Researcher: The target is a nucleotidyltransferase from Pseudoclavibacter: MAATTTLTRTRTLDDEVTVEMVDGQPAVFWWHRFPYVVEGQPVLFYRRKPGRWWAGEVAVTRLDDEFWRVSAARDGANDEAQLYDLKFDGTRWSLVLAW

The starting nanobody, numbered sequentially along its chain, is: QVQLQESGGGLVQPGSSLRLSCAASGFTFDDLSMHWVRQAPGKGPEWVSIISSKGNRKNYATSVKGRFSISRDNPSKTLYLQMNSLRPEDSAVYYCARSSPYPPYSGSSALSFGYRGQGTQVTVSS

The two are predicted to dock like this:
């Protein structure tokens, strides 16, 4: 892979958010108390949590987190929409990646 | 008090167009994203579209994308839905709804449609 000097880079995060779901998909999320409007088609995917289930480290039914990749921008801002990954762990939503 | 009043529905043939309006009062319309949702008999609510508070960002359900256009006029506190190429499956009561004016409790994922009007009936029949 050729290295680029592009200034934009992804950021790994662990910020709590709240998510307004419509028809099972994110429509708005609040990050740092500002609403972000989702545009385009959100992409749902799942990731297995680290751990060895055969060793009793995690329960099988709790091995997966729900993730949504969304294109969104802060409501009221003129910035272009950016990609974000939202994670739902079964009880809480968090923003885990800003592209 | 929050008031939303939808209008513009009717009985039309497939392929027709309709324009829905939603008059809003009792809240700061200019500060909130707005939605259209619809509900056919015997079904749960189906989200249709969202528009940002300034009107510069919009999104649509896959079933209506390319046929419907959401817009708003903030001075008149009015939300619109232009519906083109109507199909029988678009038949429903259409409601406008506002987004929450503040974040819900941390970890919540529910959209509140408790702030919606009485709806306007759209019937697409041959």
């Amino acid at each position: 892979m050729a290295a680029t000097t592009t200034l934009t880079r992804t950021r790994t995060l662990d910020d709590e958010v709240t998510v307004e779901m419509v028809d099972g998909q994110p429509a708005v999320f609040w990050w740092h108390r500002f609403p972000y409007v989702v545009e385009g088609q959100p992409v749902l995917f799942y990731r297995r949590k680290p751990g060895r289930w055969w060793a009793g480290e995690v329960a099988v039914t709790r091995l997966d987190d729900e993730f949504w990749r969304v294109s969104a921008a802060r409501d009221g801002a003129n910035d272009e929409a950016q990609l974000y990954d939202l994670k739902f762990d079964g009880t809480r939503w968090s923003l885990v990646l800003a592209w | 008090q929050v008031q939303l009043q939808e209008s513009g529905g009717g009985l039309v043939q497939p392929g027709s167009s309709l324009r829905l309006s939603c008059a809003a009062s009792g809240f700061t319309f200019d500060d909130l994203s707005m939605h259209w949702v619809r509900q056919a008999p015997g079904k749960g609510p189906e989200w249709v579209s969202i528009i940002s508070s300034k009107g510069n960002r919009k999104n649509y359900a896959t079933s209506v994308k390319g046929r419907f256009s959401i817009s708003r006029d903030n001075p008149s506190k009015t939300l619109y839905l232009q519906m083109n190429s109507l199909r029988p499956e678009d038949s429903a009561v259409y409601y406008c709804a506002r987004s929450s004016p503040y974040p819900p409790y941390s970890g919540s994922s529910a959209l509140s449609f408790g702030y919606r009007g009485q709806g306007t009936q759209v019937t697409v029949s041959s």

Modeller: All structures and binding changes here are computed predictions, not measurements.

Researcher: The first step changes the binder's CDR2 loop: serine 53 to arginine, asparagine 56 to glutamine and arginine 57 to histidine. What happens?

Modeller: Predicted affinity decreases sharply. Binder Ser53 originally hydrogen-bonds to target Asp75 through both backbone and side chain, while Arg57 rests against target Ala73 and bonds to the Asp79 backbone. Binder Asn56 only grazes target Ala77. The variant has no reliable placement, but a long arginine may be unable to reproduce serine's close bonding, despite its complementary charge.

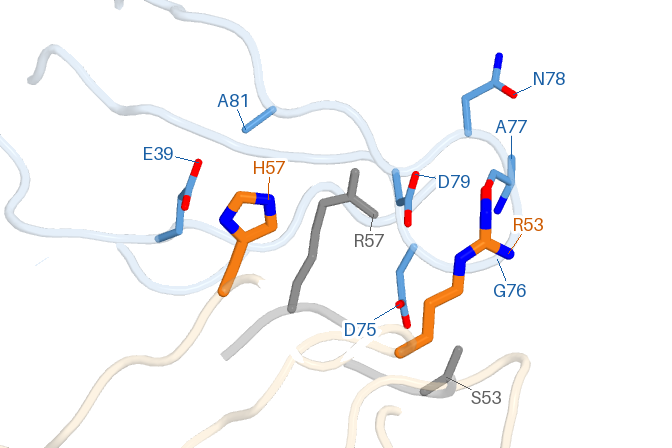
Arginine 57 to histidine and serine 53 to arginine, with old side chains gray, new ones orange, and target residues including Asp75 and Asp79 blue. In every panel, a dashed line is a polar contact in that particular model; the text counts only contacts that most of the models share.

Researcher: Back on the starting design, what about lysine 58 to arginine and asparagine 59 to threonine, also in CDR2?

Modeller: There is a large decrease in predicted affinity. Binder Lys58 hardly meets target Glu39, whereas Asn59 lies against target Glu39 and Gly40 and bonds to the latter's backbone. The new contacts are uncertain, though the shorter, branched threonine might not reach that backbone.

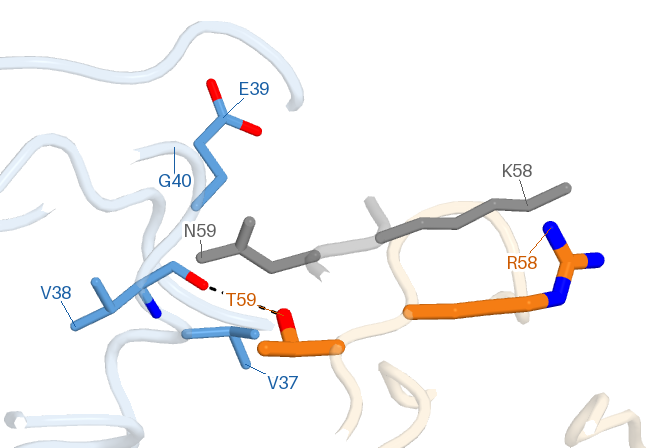
Asparagine 59 to threonine and lysine 58 to arginine, beside target residues Val37 through Gly40.

Researcher: And leucine 32 to valine in CDR1, with glycine 107 to isoleucine in CDR3?

Modeller: Predicted affinity decreases. Binder Leu32 only brushes target Asp75, and Gly107 skims target Glu16, Thr91 and Arg92. These faint contacts don't explain the loss, and the variant's position is unresolved.

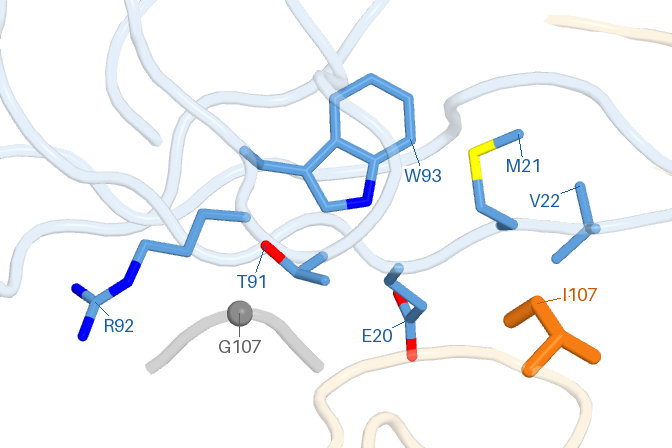
Glycine 107 to isoleucine, overlaid on the earlier pose near target Thr91, Arg92 and Trp93.

Researcher: How do lysine 58 to histidine and asparagine 59 to histidine fare?

Modeller: They decrease predicted affinity greatly, leaving no dependable pose. Histidine can form hydrogen bonds, but its ring may not fit where binder Asn59 meets the target's Gly40 backbone. Since Lys58 changes again, neither replacement can be blamed alone.

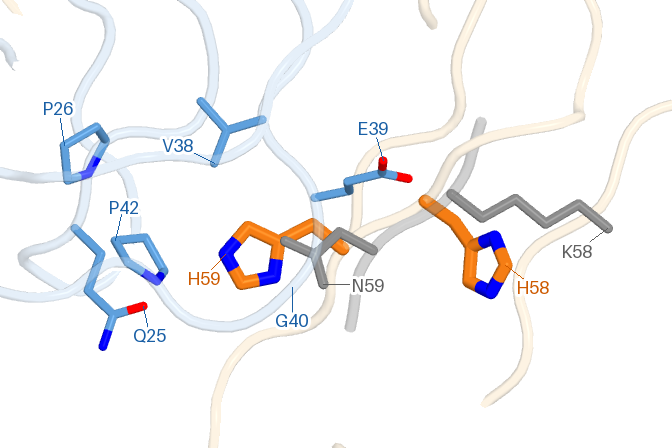
Asparagine 59 to histidine and lysine 58 to histidine, with target Val38, Glu39 and Gly40.

Researcher: What about serine 53 to asparagine with lysine 58 to tyrosine?

Modeller: Again predicted affinity decreases steeply, and the binder cannot be placed with confidence. Asparagine is polar like Ser53, yet its extra length could disturb the bonds to target Asp75. Tyrosine also removes a positive charge near target Glu39.

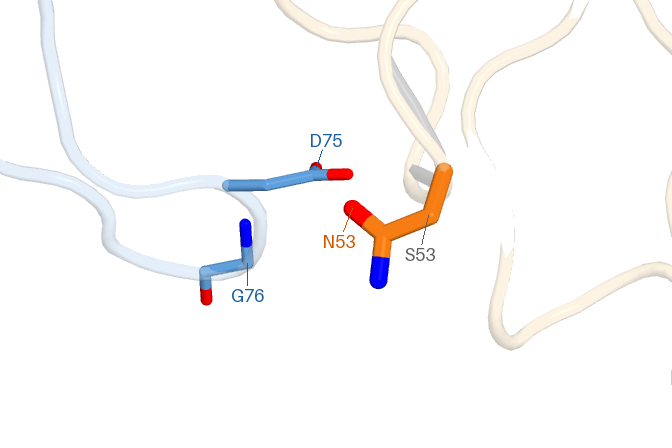
Serine 53 to asparagine, superimposed on the earlier pose beside target Asp75 and Gly76.

Researcher: In CDR3, what follows from serine 99 to lysine and proline 104 to alanine?

Modeller: A large decrease in predicted affinity. In the reference, still the starting design, Ser99 hydrogen-bonds to target Glu20, and Pro104 sits against target Thr18 and Trp30. No clear arrangement emerges afterwards. Lysine may be too long for the space, while alanine gives up a ring that both stiffens the loop and covers the tryptophan.

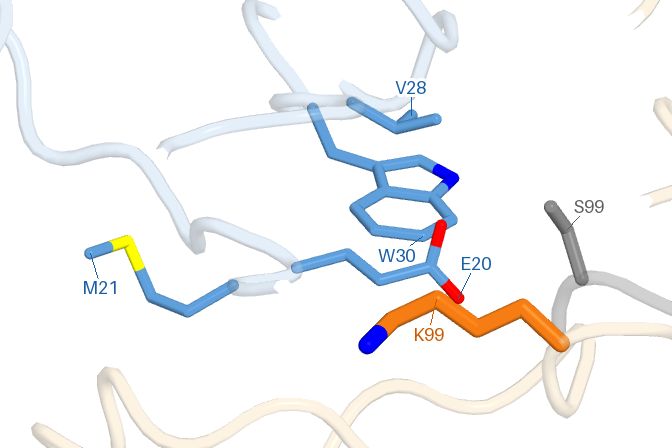
Serine 99 to lysine, laid onto the earlier pose with target Glu20, Val28 and Trp30.

Researcher: Suppose the replacements are arginine 57 to alanine and, in CDR3, tyrosine 102 to arginine?

Modeller: Predicted affinity decreases, with the new geometry in doubt. Alanine probably cannot reach target Ala73 as Arg57 does, and its side chain cannot bond to the Asp79 backbone. Binder Tyr102 has just a glancing contact with target Trp30, so its part is unclear.

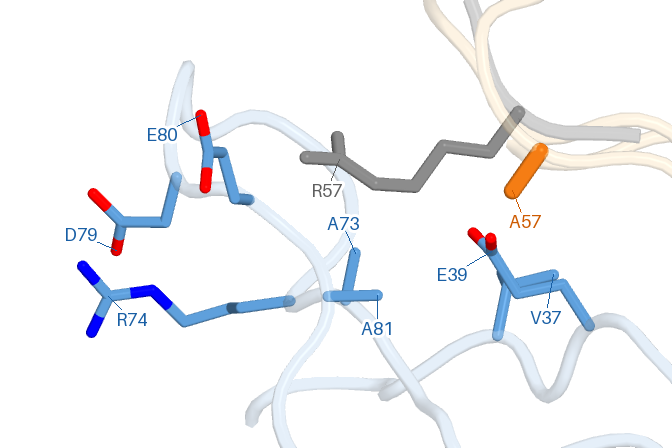
Arginine 57 to alanine, with target Val37, Glu39, Ala73 and Asp79.

Researcher: And serine 52 to arginine in CDR2, together with arginine 57 to tyrosine and tyrosine 102 to valine?

Modeller: This also decreases predicted affinity. Binder Ser52 lightly touches target Val37 and Asp75, so arginine might crowd that spot while Arg57's own contacts are given up. Without a trustworthy pose, that remains an inference.

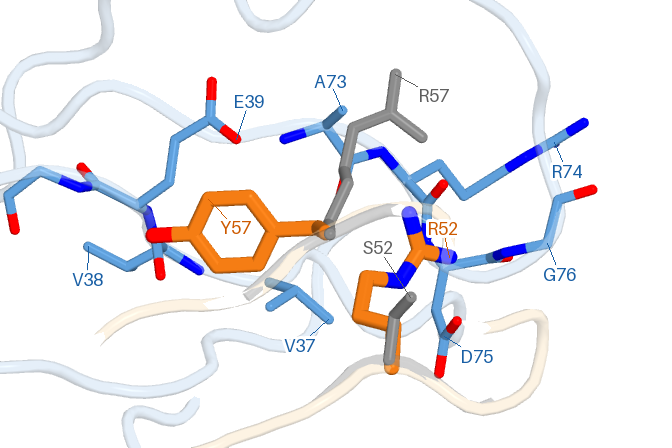
Arginine 57 to tyrosine and serine 52 to arginine, overlaid on the earlier pose near target Val37, Ala73 and Asp75.

Researcher: What about histidine 35 to glycine in CDR1 and lysine 54 to leucine in CDR2?

Modeller: The decrease in predicted affinity is large. Binder His35 hydrogen-bonds to target Glu20, and Lys54 leans on target Gly76 and bonds to its backbone. The variant's contacts are unknown, but neither new side chain can form hydrogen bonds, which may contribute.

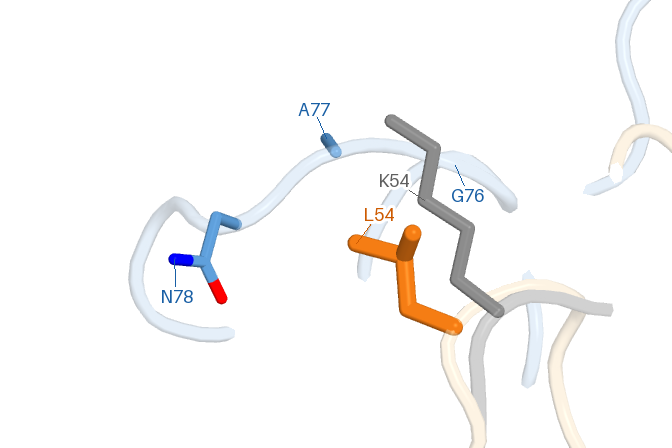
Lysine 54 to leucine, beside target Gly76, Ala77 and Asn78.

Researcher: How about arginine 57 to leucine, with serine 106 to threonine and serine 108 to phenylalanine in CDR3?

Modeller: Predicted affinity increases, and this becomes the reference. Leu57 loses the bond to target Asp79 but nestles against target Val37 as well as Ala73. Phe108 lies against target Glu20, where serine had no lasting contact. Thr106 gives up serine's bond to target Glu16 and only grazes Thr18 and Thr91.

Elsewhere, the backbones of binder Pro104 and Ala110 gain bonds to target Thr18 and Glu20, respectively. Binder Lys54 and Ser99 lose their hydrogen bonds, and Leu111 comes away from target Glu20. Added nonpolar packing plausibly outweighs the losses, though no single replacement can take the credit.

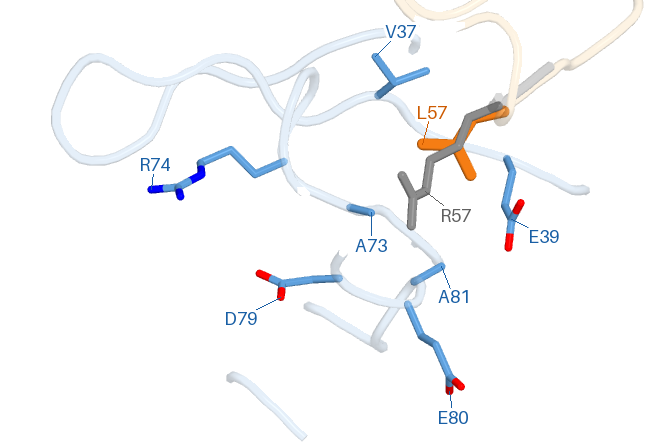
Arginine 57 to leucine, with target Val37, Glu39, Ala73 and Asp79.

Researcher: With those three carried forward, what do serine 52 to isoleucine and, in CDR3, leucine 111 to tyrosine do?

Modeller: They decrease predicted affinity sharply. In the reference, Ser52 now fits against target Val37, while Leu111 scarcely reaches target Asp23. The variant has no settled pose. Isoleucine would suit valine chemically, but there may be room only for something small.

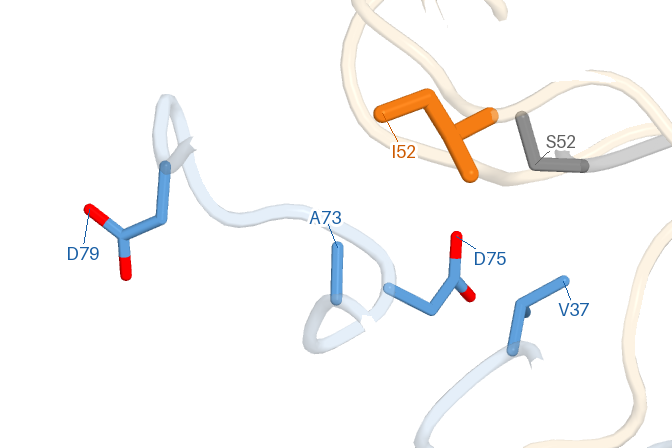
Serine 52 to isoleucine, near target Val37, Ala73 and Asp75.

Researcher: Within CDR3, what about serine 100 to glutamine, proline 103 to lysine and tyrosine 105 to serine?

Modeller: Predicted affinity decreases greatly, and the placement becomes uncertain. Binder Pro103 presses against target Trp30 and Arg33, whereas Ser100 and Tyr105 merely brush target Trp30 and Thr18, respectively. Lysine could loosen the loop and bring a positive charge close to that arginine.

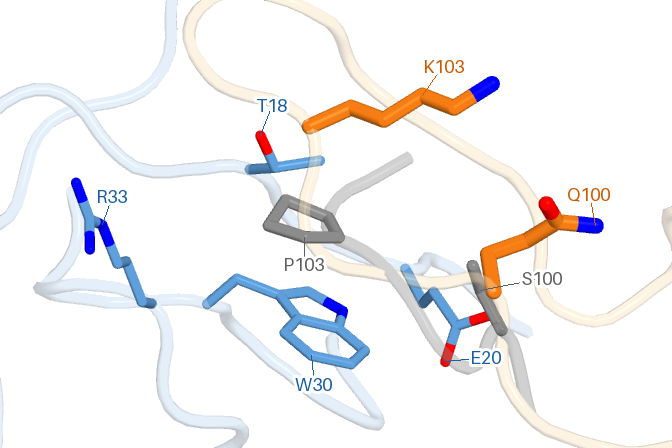
Proline 103 to lysine and serine 100 to glutamine, with target Trp30 and Arg33.

Researcher: And serine 53 to histidine, leucine 57 to tyrosine and, in CDR3, proline 101 to phenylalanine?

Modeller: That brings another large decrease in predicted affinity. Bulky rings replace both Ser53, which bonds to target Asp75, and Leu57, which covers target Val37 and Ala73. Crowding is plausible, although no firm pose shows it. Binder Pro101 hardly touches target Trp30 but may shape its own loop.

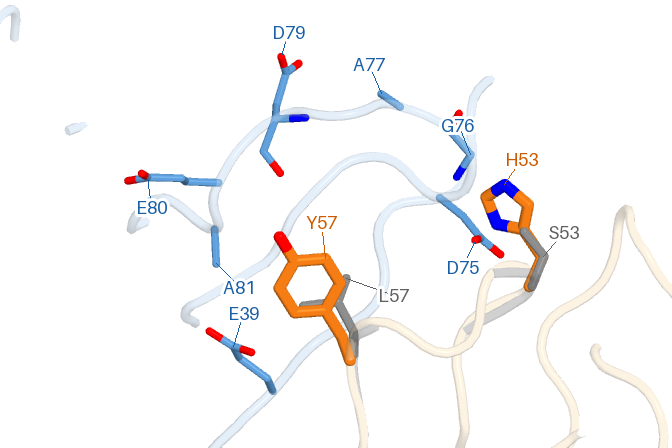
Leucine 57 to tyrosine and serine 53 to histidine, laid onto the earlier pose near target Glu39 and Asp75.

Researcher: What happens with serine 100 to tryptophan, proline 101 to phenylalanine and serine 109 to methionine, all in CDR3?

Modeller: Predicted affinity decreases steeply, and the binder shifts. Trp100 and Phe101 still only skim target Trp30, with Phe101 also grazing target Arg33 and Pro35. Met109 loses serine's bond to the target's Met21 backbone and finds no stable partner.

Binder Ser33, Ile50 and Thr62 gain contacts with target Asp75, Val37 and Asp23, respectively, but Pro104 loses its hold on target Thr18. The large rings may displace the loop without adding useful packing.

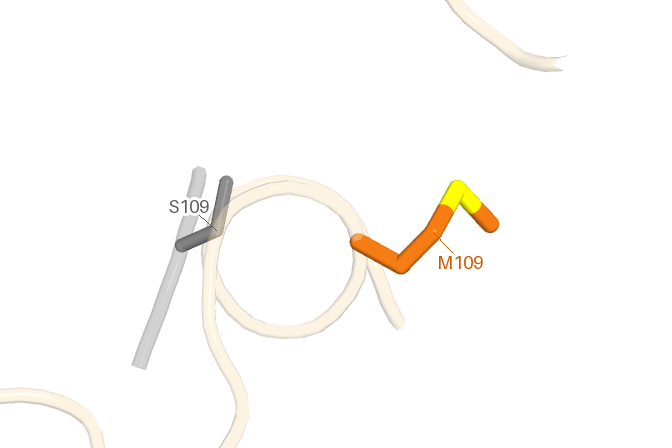
Serine 109 to methionine, with the old binder laid onto the new pose and no target residue near enough to draw.

Researcher: What about serine 52 to arginine alongside serine 53 to isoleucine?

Modeller: The pair decreases predicted affinity greatly and leaves no convincing pose. Isoleucine lacks the hydroxyl that bonds to target Asp75, and arginine may overfill the space beside target Val37. Every enlargement of either serine so far accompanies a decrease, suggesting a tight fit.

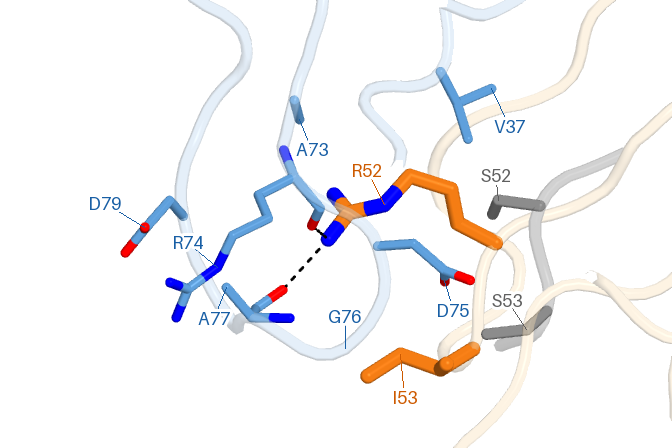
Serine 52 to arginine and serine 53 to isoleucine, with target Val37, Ala73 and Asp75.

Researcher: And serine 99 to glycine with serine 109 to glycine?

Modeller: Predicted affinity increases, so both join the reference. Beforehand, Ser99 only brushes target Glu20 and Val28, and Ser109 bonds to the target's Met21 backbone. Neither glycine keeps a steady contact. Bonds from binder Ser33 to target Asp75 and from binder Pro104 to target Thr18 also disappear.

However, the binder's framework Glu46 no longer sits near the similarly charged target Asp23. That relief also occurs in the step with Trp100, so contacts alone don't explain the gain. Glycine may let CDR3 settle with less strain.

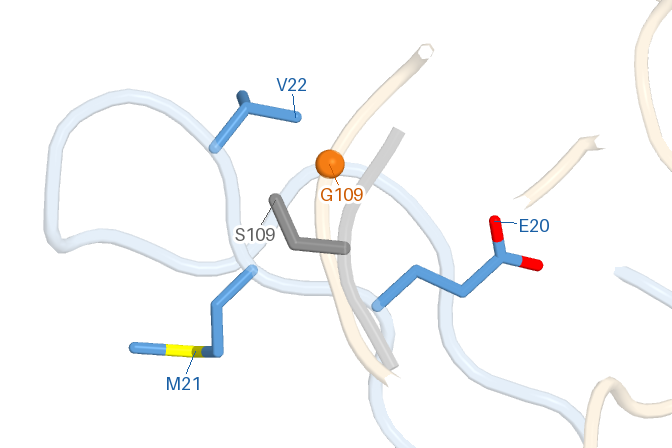
Serine 109 to glycine, beside target Glu20, Met21 and Val22.

Researcher: From there, how do leucine 57 to valine, tyrosine 102 to phenylalanine and proline 103 to arginine fare?

Modeller: Predicted affinity decreases sharply, with no reliable placement. Leu57 spans target Val37, Glu39 and Ala73, which the shorter valine may not manage. Arginine removes Pro103's ring from target Trp30, a residue that binder Tyr102 touches only lightly. Either packing loss could matter.

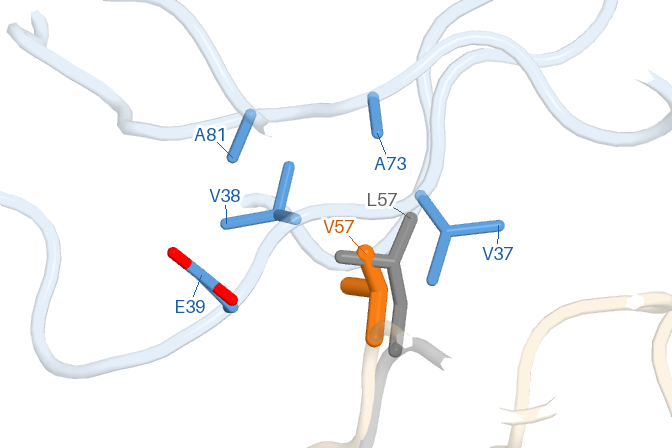
Leucine 57 to valine, with target Val37, Glu39 and Ala73.

Researcher: Which design is best overall?

Modeller: The one carrying arginine 57 to leucine, serine 99 to glycine, serine 106 to threonine, serine 108 to phenylalanine and serine 109 to glycine. Predicted affinity increases greatly over the start, and the interface is modelled with confidence. Its sequence is: QVQLQESGGGLVQPGSSLRLSCAASGFTFDDLSMHWVRQAPGKGPEWVSIISSKGNLKNYATSVKGRFSISRDNPSKTLYLQMNSLRPEDSAVYYCARGSPYPPYTGFGALSFGYRGQGTQVTVSS

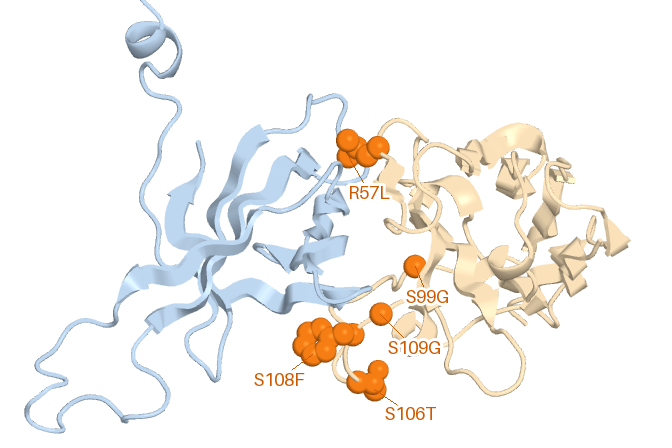
The final complex, with the target pale blue, the binder pale orange and side chains that differ from the start as orange spheres.

Researcher: What does this target want from a binder?

Modeller: In CDR2, the predictions favor small serines at 52 and 53, against target Val37 and Asp75, and Lys54 beside target Gly76. They favor a medium-sized nonpolar leucine at 57, over target Val37, Glu39 and Ala73, and Asn59's amide bonding to the target backbone at Val38 and Gly40. The binder's framework Trp47, never varied, covers target Val22 and Asp23.

In CDR3, they favor prolines at 103 and 104 against target Trp30, an aromatic Phe108 against target Glu20, and glycines at 99 and 109. They disfavor enlarging 52 or 53, replacing Asn59 or those prolines, and adding bulk at 99 to 101. Because every step combines replacements, these preferences are inferred from combinations.